Substitutions in a nanobody against a helical face of FAM136A

The surface considered here is built from helices, and it sets a binder two tasks at once. Much of it is greasy, with leucine, methionine, phenylalanine and alanine side chains that favor being covered by other nonpolar groups. Scattered among these are acidic and basic residues, which reward a partner of opposite charge and penalize one of like charge. The target is protein FAM136A from Onchocercidae, a family of filarial nematodes, and the binder is a nanobody, a single antibody domain that makes contact mainly through three loops, CDR1, CDR2 and CDR3. All structures and outcomes described below are computed predictions; nothing was measured.

Target sequence: MNLPEKRMKEAVDALIDDIDQSYLRGIHKKMFVCSSNCYDRSMNRDIVETCVEDCNKSVKSATGILQKELDNLQAQLNRCGMTCFDKATQKFGPDPAKYTEIQIKEFDEQLLNCACSCVDDHIRLLPNIRKRLIDSYQRFLK

Starting nanobody: QVQLVESGGGLVQPGRSLRLSCAASGYAGFIFKAAWYRQAPGKQRELVASIDVRGGTRYADSVKGRFTISRDNGKNTVYLQMNSLKPEDTAVYYCNVNGSDYWGQGTQVTVSS

Backbone model:
């Protein structure tokens, strides 16, 4: 009912929206202006293509840094969830297929509570992630 | 919002196969367990198959040996491979994750001559 995944997604989406509005749109705008200046009809096609590719480097780097932070966060969350499952199977037994109806209910409740704790812990990391992203992006603008 | 989208249903002849997919749209969460349920007209929704985060599976007796549930490592996508389909498999199939009360529109599977 209360899906901790929804809370996590909403928090991450808010981070992405903030970074997009504050930094990525500006970096994209500069890339498009840079690329448009590459298209001089008197230039060799290979030179135009290289020019455009060079213009794209900052956007590729900026989006790559964001994606790496998100991938790392997802991996940390997955390990936390796996630990939740392992702790529950230590308590109730190693084969959930053999659980009684009462055990299934208690097992699922323990997993939900643990998942909420995982989400809360990882939401607390978002300000640190934001700070790292901003520090990286400011180097691109200076 | 996280939304679960079921796909892959259709009209098929008995003995044929279908593969259903259930994917989360947007940023993926963590799935401790996922399940496929089905509901035929006038009947209660029933569990077809489930899979937990460590790969443990459970199947309804009526589909055991014919259906295989799986999940994509590193992605929040769950599959149901349905082989040797029978007319009694006709139903709307629903994906469910983590035992939530949320149910999408499902995907229709019709097995008919």
């Amino acid at each position: 009912m209360n899906l901790p995944e929804k809370r996590m997604k909403e928090a991450v989406d808010a981070l992405i929206d903030d970074i997009d509005q504050s930094y990525l749109r500006g970096i994209h705008k500069k890339m498009f202006v840079c690329s448009s200046n590459c298209y001089d009809r008197s230039m060799n096609r290979d030179i135009v293509e290289t020019c455009v590719e060079d213009c794209n480097k900052s956007v590729k780097s900026a989006t790559g840094i964001l994606q790496k932070e998100l991938d790392n966060l997802q991996a940390q969350l997955n390990r936390c969830g796996m630990t939740c499952f392992d702790k529950a199977t230590q308590k109730f037994g190693p084969d959930p297929a053999k659980y009684t109806e009462i055990q299934i209910k208690e097992f699922d409740e323990q997993l939900l509570n643990c998942a909420c704790s995982c989400v809360d812990d990882h939401i607390r990391l978002l300000p640190n992630i934001r700070k790292r992203l901003i520090d990286s992006y400011q180097r691109f603008l200076k | 919002q996280v939304q679960l989208v079921e796909s892959g249903g259709g009209l098929v002849q008995p003995g044929r196969s279908l593969r259903l997919s259930c994917a989360a749209s947007g940023y993926a969460g963590f799935i401790f367990k996922a399940a496929w349920y089905r509901q035929a007209p006038g009947k209660q929704r029933e569990l077809v198959a489930s899979i937990d985060v460590r790969g443990g599976t459970r199947y309804a007796d009526s589909v055991k040996g014919r259906f295989t549930i799986s999940r994509d490592n590193g992605k929040n996508t769950v599959y149901l491979q349905m082989n040797s389909l029978k007319p009694e498999d006709t139903a709307v199939y629903y994906c469910n994750v983590n035992g939530s009360d949320y149910w999408g529109q499902g995907t229709q599977v019709t097995v008919s001559s």

Residues are numbered sequentially along each chain, not by an antibody scheme. On the target, the greasy part of the site includes Leu77, Met82, Phe85, Leu111 and Ala115, and the charged part includes Glu5, Lys9, Asp86 and Asp108. The model found no dependable placement for the starting nanobody on this surface. Each variant was compared with the best design so far.

The first variant carried Gly29Tyr, in CDR1, and ranked worse than the starting design. Neither the glycine nor the tyrosine had a reliable position against the target, so the contacts cannot explain the result. The starting sequence was retained.

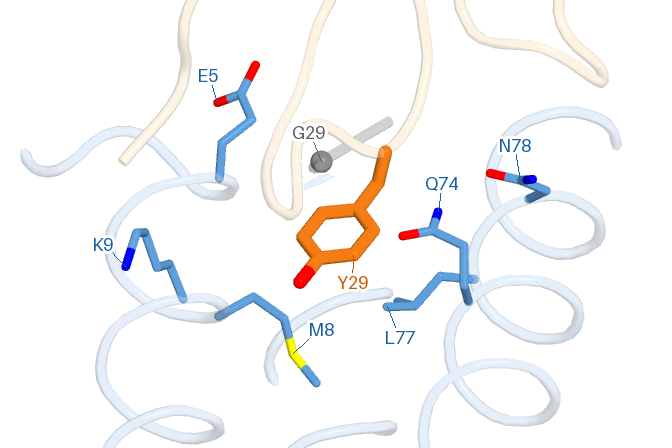
Close-up of Gly29Tyr, with the old side chain in gray, the new one in orange and target residues including Glu5, Gln74 and Leu77 in blue. Here and below, any dashes link polar atoms that lie close in one sampled model; the discussion ignores those that don't recur across predictions.

Val53Ile, in CDR2, came out ahead in the prediction and became the best design so far. Val53 had no trustworthy placement, whereas Ile53 was modelled against Gly81, Met82 and Phe85 of the target. Isoleucine is slightly larger than valine and equally nonpolar, which probably suits this greasy patch.

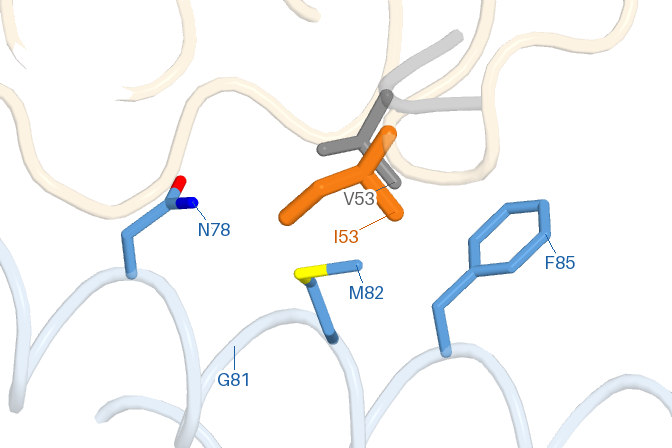
Close-up of Val53Ile, with target residues Asn78, Gly81, Met82 and Phe85.

With Ile53 in place, Gly29Phe was predicted to impair binding. Gly29 had only grazed Gln74, Leu77 and Asn78 of the target; Phe29 lay against Glu5 instead, and the whole nanobody moved. Binder residues Tyr27, Ile53 and Arg54 gained contacts with Lys9, Leu111 and Pro96, respectively, but Phe30 lost Cys118 and Val119, and Phe32 lost Gly81. A nonpolar ring beside an acidic side chain is a poor chemical match, which may have contributed. The Ile53 design was kept.

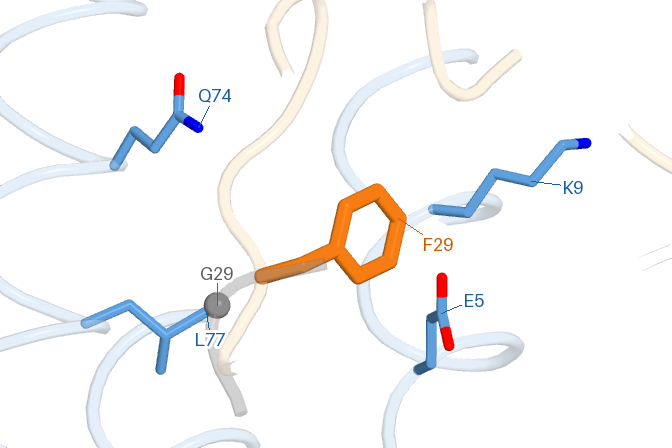
Close-up of Gly29Phe, with target residues Glu5, Lys9, Gln74 and Leu77.

Gly29Leu ranked far worse than the best design so far, which was left unchanged. The light contacts of Gly29 were replaced by no dependable placement at all. Leucine, like phenylalanine and tyrosine, is much larger than glycine, and the likeliest inference is that this part of CDR1 has little tolerance for added bulk.

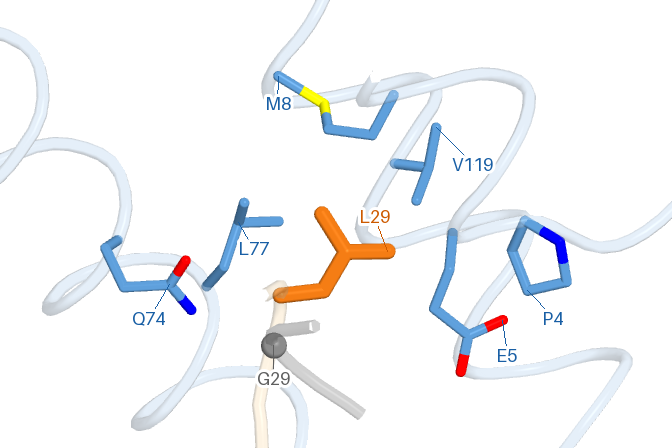
Close-up of Gly29Leu, with target residues including Glu5, Met8, Gln74 and Leu77.

Ala28Val, at the neighboring CDR1 position, was predicted to destabilize the complex strongly and was not carried forward. Ala28 had made only a slight contact with the target's Gln74, and with Val28 the model no longer gave a reliable arrangement. Valine is only modestly larger than alanine, and the contacts do not show why so small a change should cost so much.

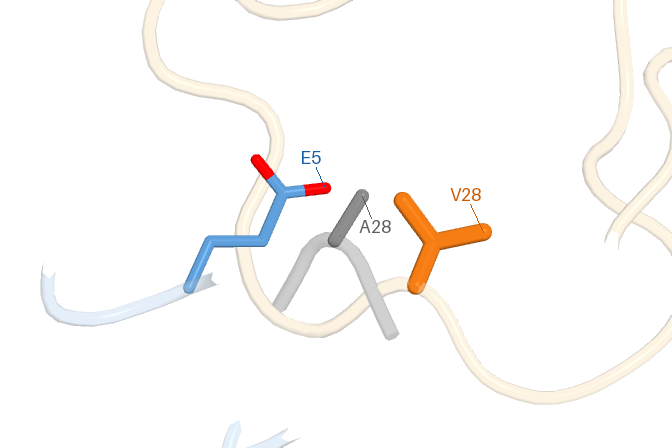
Close-up of Ala28Val, with target residue Glu5.

Ala28Tyr, at the same position, was predicted to improve binding and was carried forward. In place of alanine's slight touch on Gln74, Tyr28 rested against Val12, Leu70 and Gln74 of the target. Tyrosine offers both a broad aromatic ring and a polar hydroxyl, a plausible match for a spot where nonpolar and polar side chains meet.

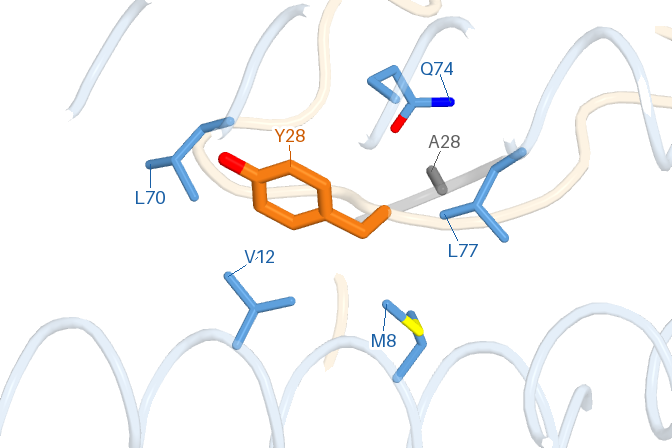
Close-up of Ala28Tyr, the old binder laid onto the new pose, with target residues including Val12, Leu70 and Gln74.

Gly29Arg + Phe30Val + Ile53Val, two substitutions in CDR1 and one in CDR2, ranked worse than the best design so far, which was retained. Arg29 did gain ground: it contacted Glu5, and its backbone hydrogen-bonded to Gln74. At position 30, however, the phenylalanine had covered Glu5, Leu77, Gly81, Ala115, Cys118 and Val119 and had made a backbone hydrogen bond to Glu5, while Val30 reached only Ala115. Val53 kept Met82 and Phe85 but lost Gly81. The smaller nonpolar side chains probably covered the greasy surface less well, although the three effects cannot be separated.

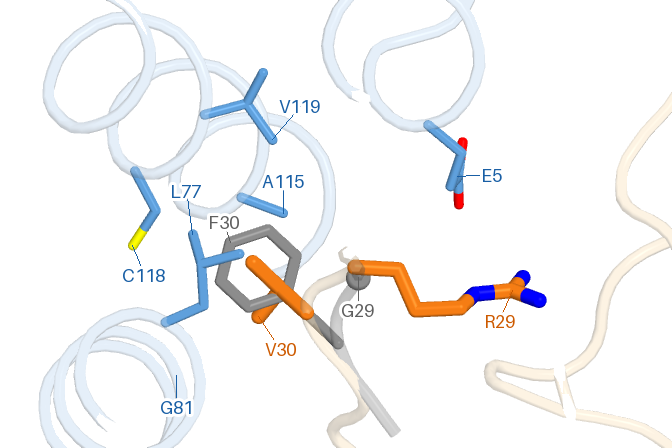
Close-up of Phe30Val and Gly29Arg, with target residues including Glu5, Leu77, Gly81 and Ala115.

Tyr28Asn + Phe32Tyr + Arg58Val, spanning CDR1 and CDR2, ranked about level with the best design so far and was not adopted. Asn28 gave up tyrosine's contacts with Val12, Leu70 and Gln74 for a faint one with Lys9. Tyr32 kept Leu111 and Ala115 but lost Gly81 and Cys84, and Val58 lost arginine's contact with Ala97. The nanobody also shifted: Ser25 and Tyr27 gained backbone hydrogen bonds to Lys9, and Tyr27 reached Met8, while Phe30 lost Gly81 and Cys118. The new polar contacts may have offset the lost packing.

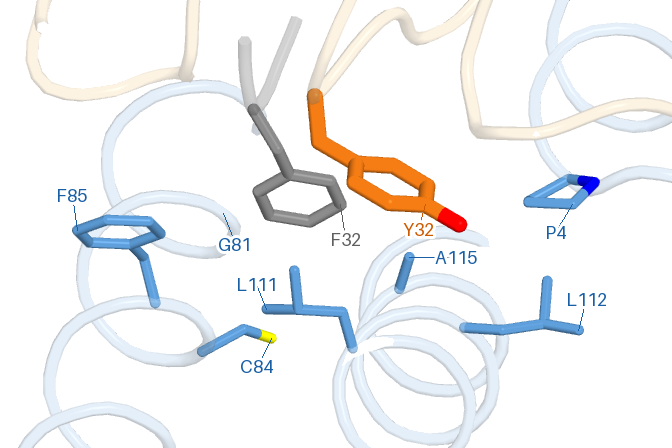
Close-up of Phe32Tyr, with target residues including Gly81, Cys84, Phe85 and Leu111.

Tyr27Asn + Lys33Arg + Gly99Arg, the first two in CDR1 and the third in CDR3, was more likely to bind, by the model, and became the best design so far. Gly99 had touched nothing, whereas Arg99 lay along Ile104 and Asp108 and formed a salt bridge with Asp108. Asn27 kept only a trace of tyrosine's contact with Glu5, and position 33 had no steady contact before or after. Elsewhere, Val2 gained a backbone hydrogen bond to Glu5, and Tyr28 gained Lys9 and Leu77. The pairing of opposite charges at Asp108 is the most plausible source of the gain, but no variant tested it alone.

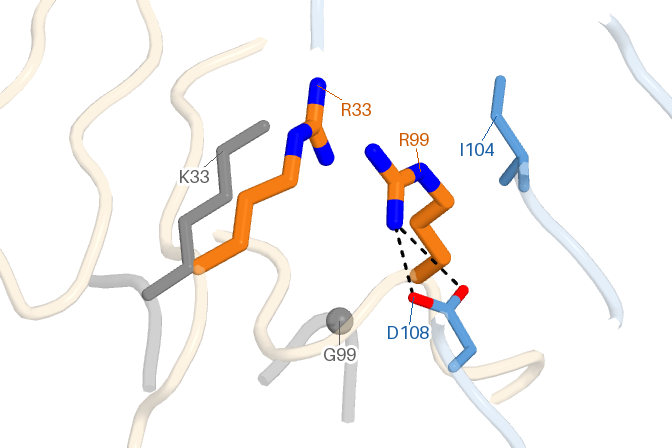
Close-up of Gly99Arg and Lys33Arg, with target residues Ile104 and Asp108.

Phe32Tyr, now made alone in CDR1, came out behind in the prediction, so Phe32 stayed. Tyrosine held on to Gly81, Cys84 and Leu111 and exchanged Ala115 for Phe85, while the backbone hydrogen bond from Val2 to Glu5 disappeared. The packing was thus largely preserved. A likely cost is the added hydroxyl, a polar group set among mostly nonpolar neighbors.

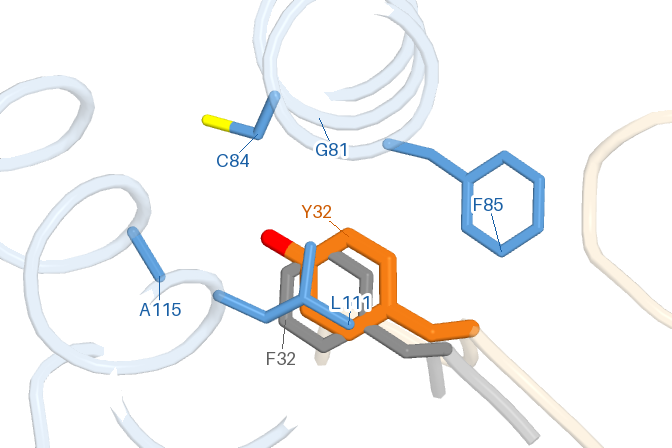
Close-up of Phe32Tyr, with target residues Gly81, Cys84, Phe85, Leu111 and Ala115.

Phe32Asp + Ile53Pro + Arg54Ala, one substitution in CDR1 and two in CDR2, was far less likely to bind, by the model, and was set aside. Before the change, Phe32 covered Gly81, Cys84, Leu111 and Ala115; Ile53 covered Gly81, Met82 and Phe85; and Arg54 lay on Met82 and Phe85 while forming a salt bridge with Asp86. None of the replacements had a dependable placement. A charged aspartate is ill suited to phenylalanine's greasy surroundings, though the share of each substitution in the loss is unknown.

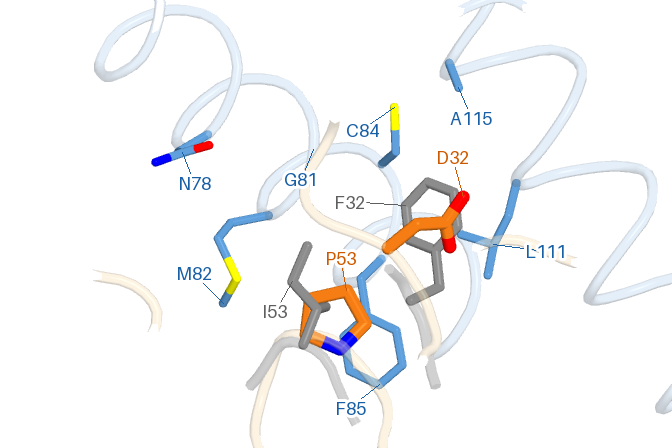
Close-up of Phe32Asp and Ile53Pro, with target residues including Gly81, Met82, Phe85 and Leu111.

Phe32Leu + Ile53Ser + Arg58Tyr, again divided between CDR1 and CDR2, was predicted to destabilize the complex severely, and the best design so far stood. The contacts of Phe32 and Ile53 were lost, as was the light touch of Arg58 on Ala97, because the model no longer placed the nanobody reliably. Serine is small and polar, a weak substitute for isoleucine on a nonpolar patch, but the three substitutions were not tested apart.

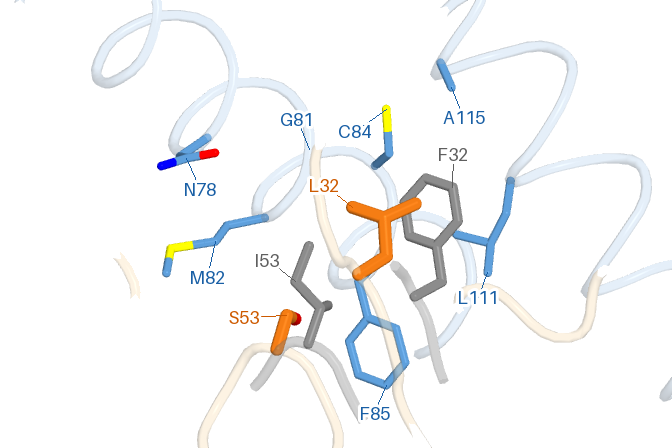
Close-up of Phe32Leu and Ile53Ser, with target residues including Gly81, Met82, Phe85 and Leu111.

Asn27Tyr + Phe30Ile + Asp52Glu, two substitutions in CDR1 and one in CDR2, was predicted to stabilize the complex and became the best design so far. Tyr27 regained its contact with Glu5. Ile30 kept Leu77, Gly81, Ala115 and Cys118, losing only Val119, and Glu52 held Phe85 while adding Pro96. Hydrogen bonds appeared from the backbone of Gly29 to Gln74, from the backbone of Asn73 to Asn78, and from Asn76 to Gln74. In exchange, Val2 lost its backbone hydrogen bond to Glu5, and Tyr28 lost Lys9 and Leu77. The additional hydrogen bonds may account for part of the gain, but credit cannot be assigned to any one substitution.

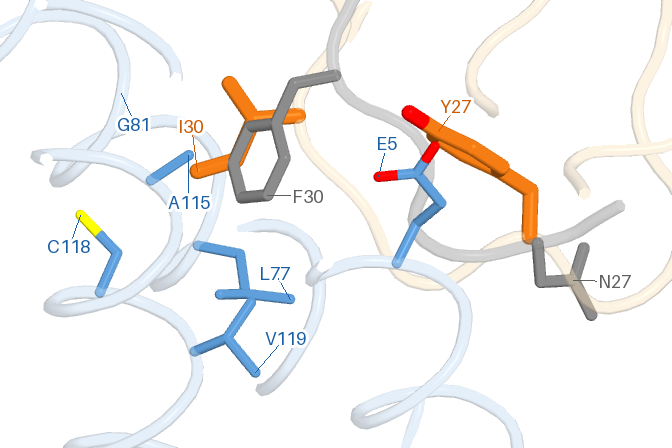
Close-up of Phe30Ile and Asn27Tyr, with target residues including Glu5, Leu77, Gly81 and Ala115.

Tyr28Lys, in CDR1, made essentially no difference to the predicted ranking, and Tyr28 was retained. Tyrosine had touched Met8 and Val12; lysine kept Met8 but exchanged Val12 for Lys9. The hydrogen bond from Asn76 to Gln74 and the packing of Arg99 on Asp108 were also lost. Two positive charges near each other should be unfavorable, yet the ranking held, and the contacts do not show what compensated.

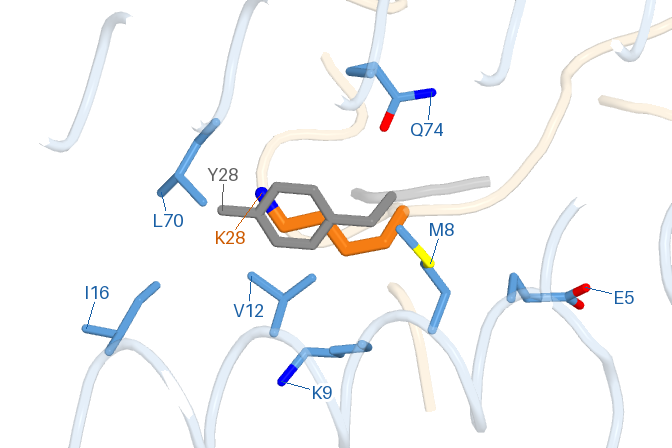
Close-up of Tyr28Lys, with target residues including Met8, Lys9, Val12 and Gln74.

Ile30Val + Arg58Lys + Arg99Asn, one substitution in each of the three loops, was predicted to impair binding and was rejected. Val30 kept Gly81 but lost Leu77, Ala115 and Cys118. Lys58 lost arginine's contact with Ala97, and Asn99 lost both Ile104 and the salt bridge with Asp108. Glu52 also let go of Pro96. Asparagine carries no charge to pair with Asp108, a probable part of the cost, though the smaller side chain at position 30 may matter as well.

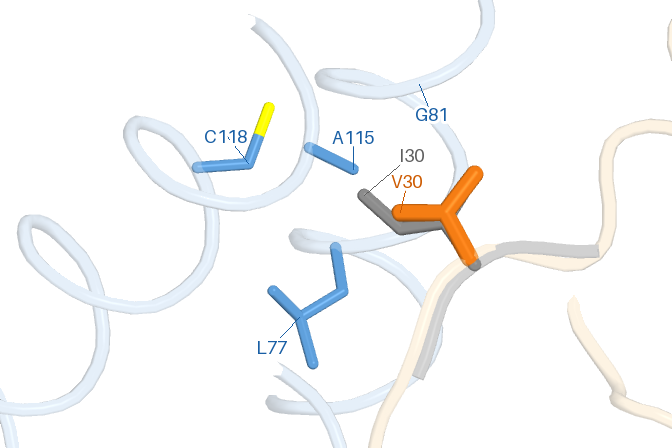
Close-up of Ile30Val, with target residues Leu77, Gly81, Ala115 and Cys118.

The overall best was therefore the design carrying Tyr27, Tyr28, Ile30, Arg33, Glu52, Ile53 and Arg99. It ranked far better than the starting nanobody, and the model placed its interface with confidence.

Best nanobody: QVQLVESGGGLVQPGRSLRLSCAASGYYGIIFRAAWYRQAPGKQRELVASIEIRGGTRYADSVKGRFTISRDNGKNTVYLQMNSLKPEDTAVYYCNVNRSDYWGQGTQVTVSS

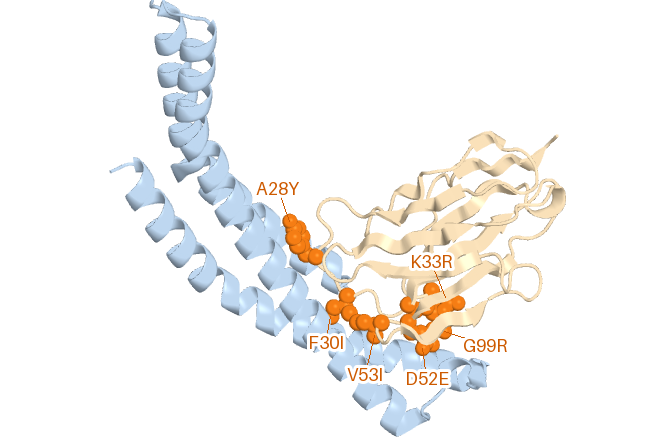
The whole final complex, with the target in pale blue, the binder in pale orange and the side chains that differ from the start as orange spheres.

Taken together, the predictions favor a nonpolar core on the binder flanked by well-placed charges. At position 32, they favor phenylalanine over the target's Gly81, Cys84, Leu111 and Ala115: tyrosine alone ranked worse, and the groups containing aspartate or leucine ranked far worse. Position 53 favors isoleucine against Gly81, Met82 and Phe85. Position 30 appears to want a nonpolar side chain larger than valine, though both valine variants included other substitutions. Position 28 accepts tyrosine or lysine about equally, while valine is best avoided. Glycine is favored at position 29, where every larger residue tried ranked worse, arginine only as part of a group. For charge, the predictions support arginine at position 99 facing Asp108 and at position 54 facing Asp86, although neither was tested alone. Tyr27, Glu52 and Arg58 make contacts in the final model, but their separate value remains unresolved. What the predictions advise against is bulk at position 29, and polar or shortened side chains where the binder covers the greasy center of the site.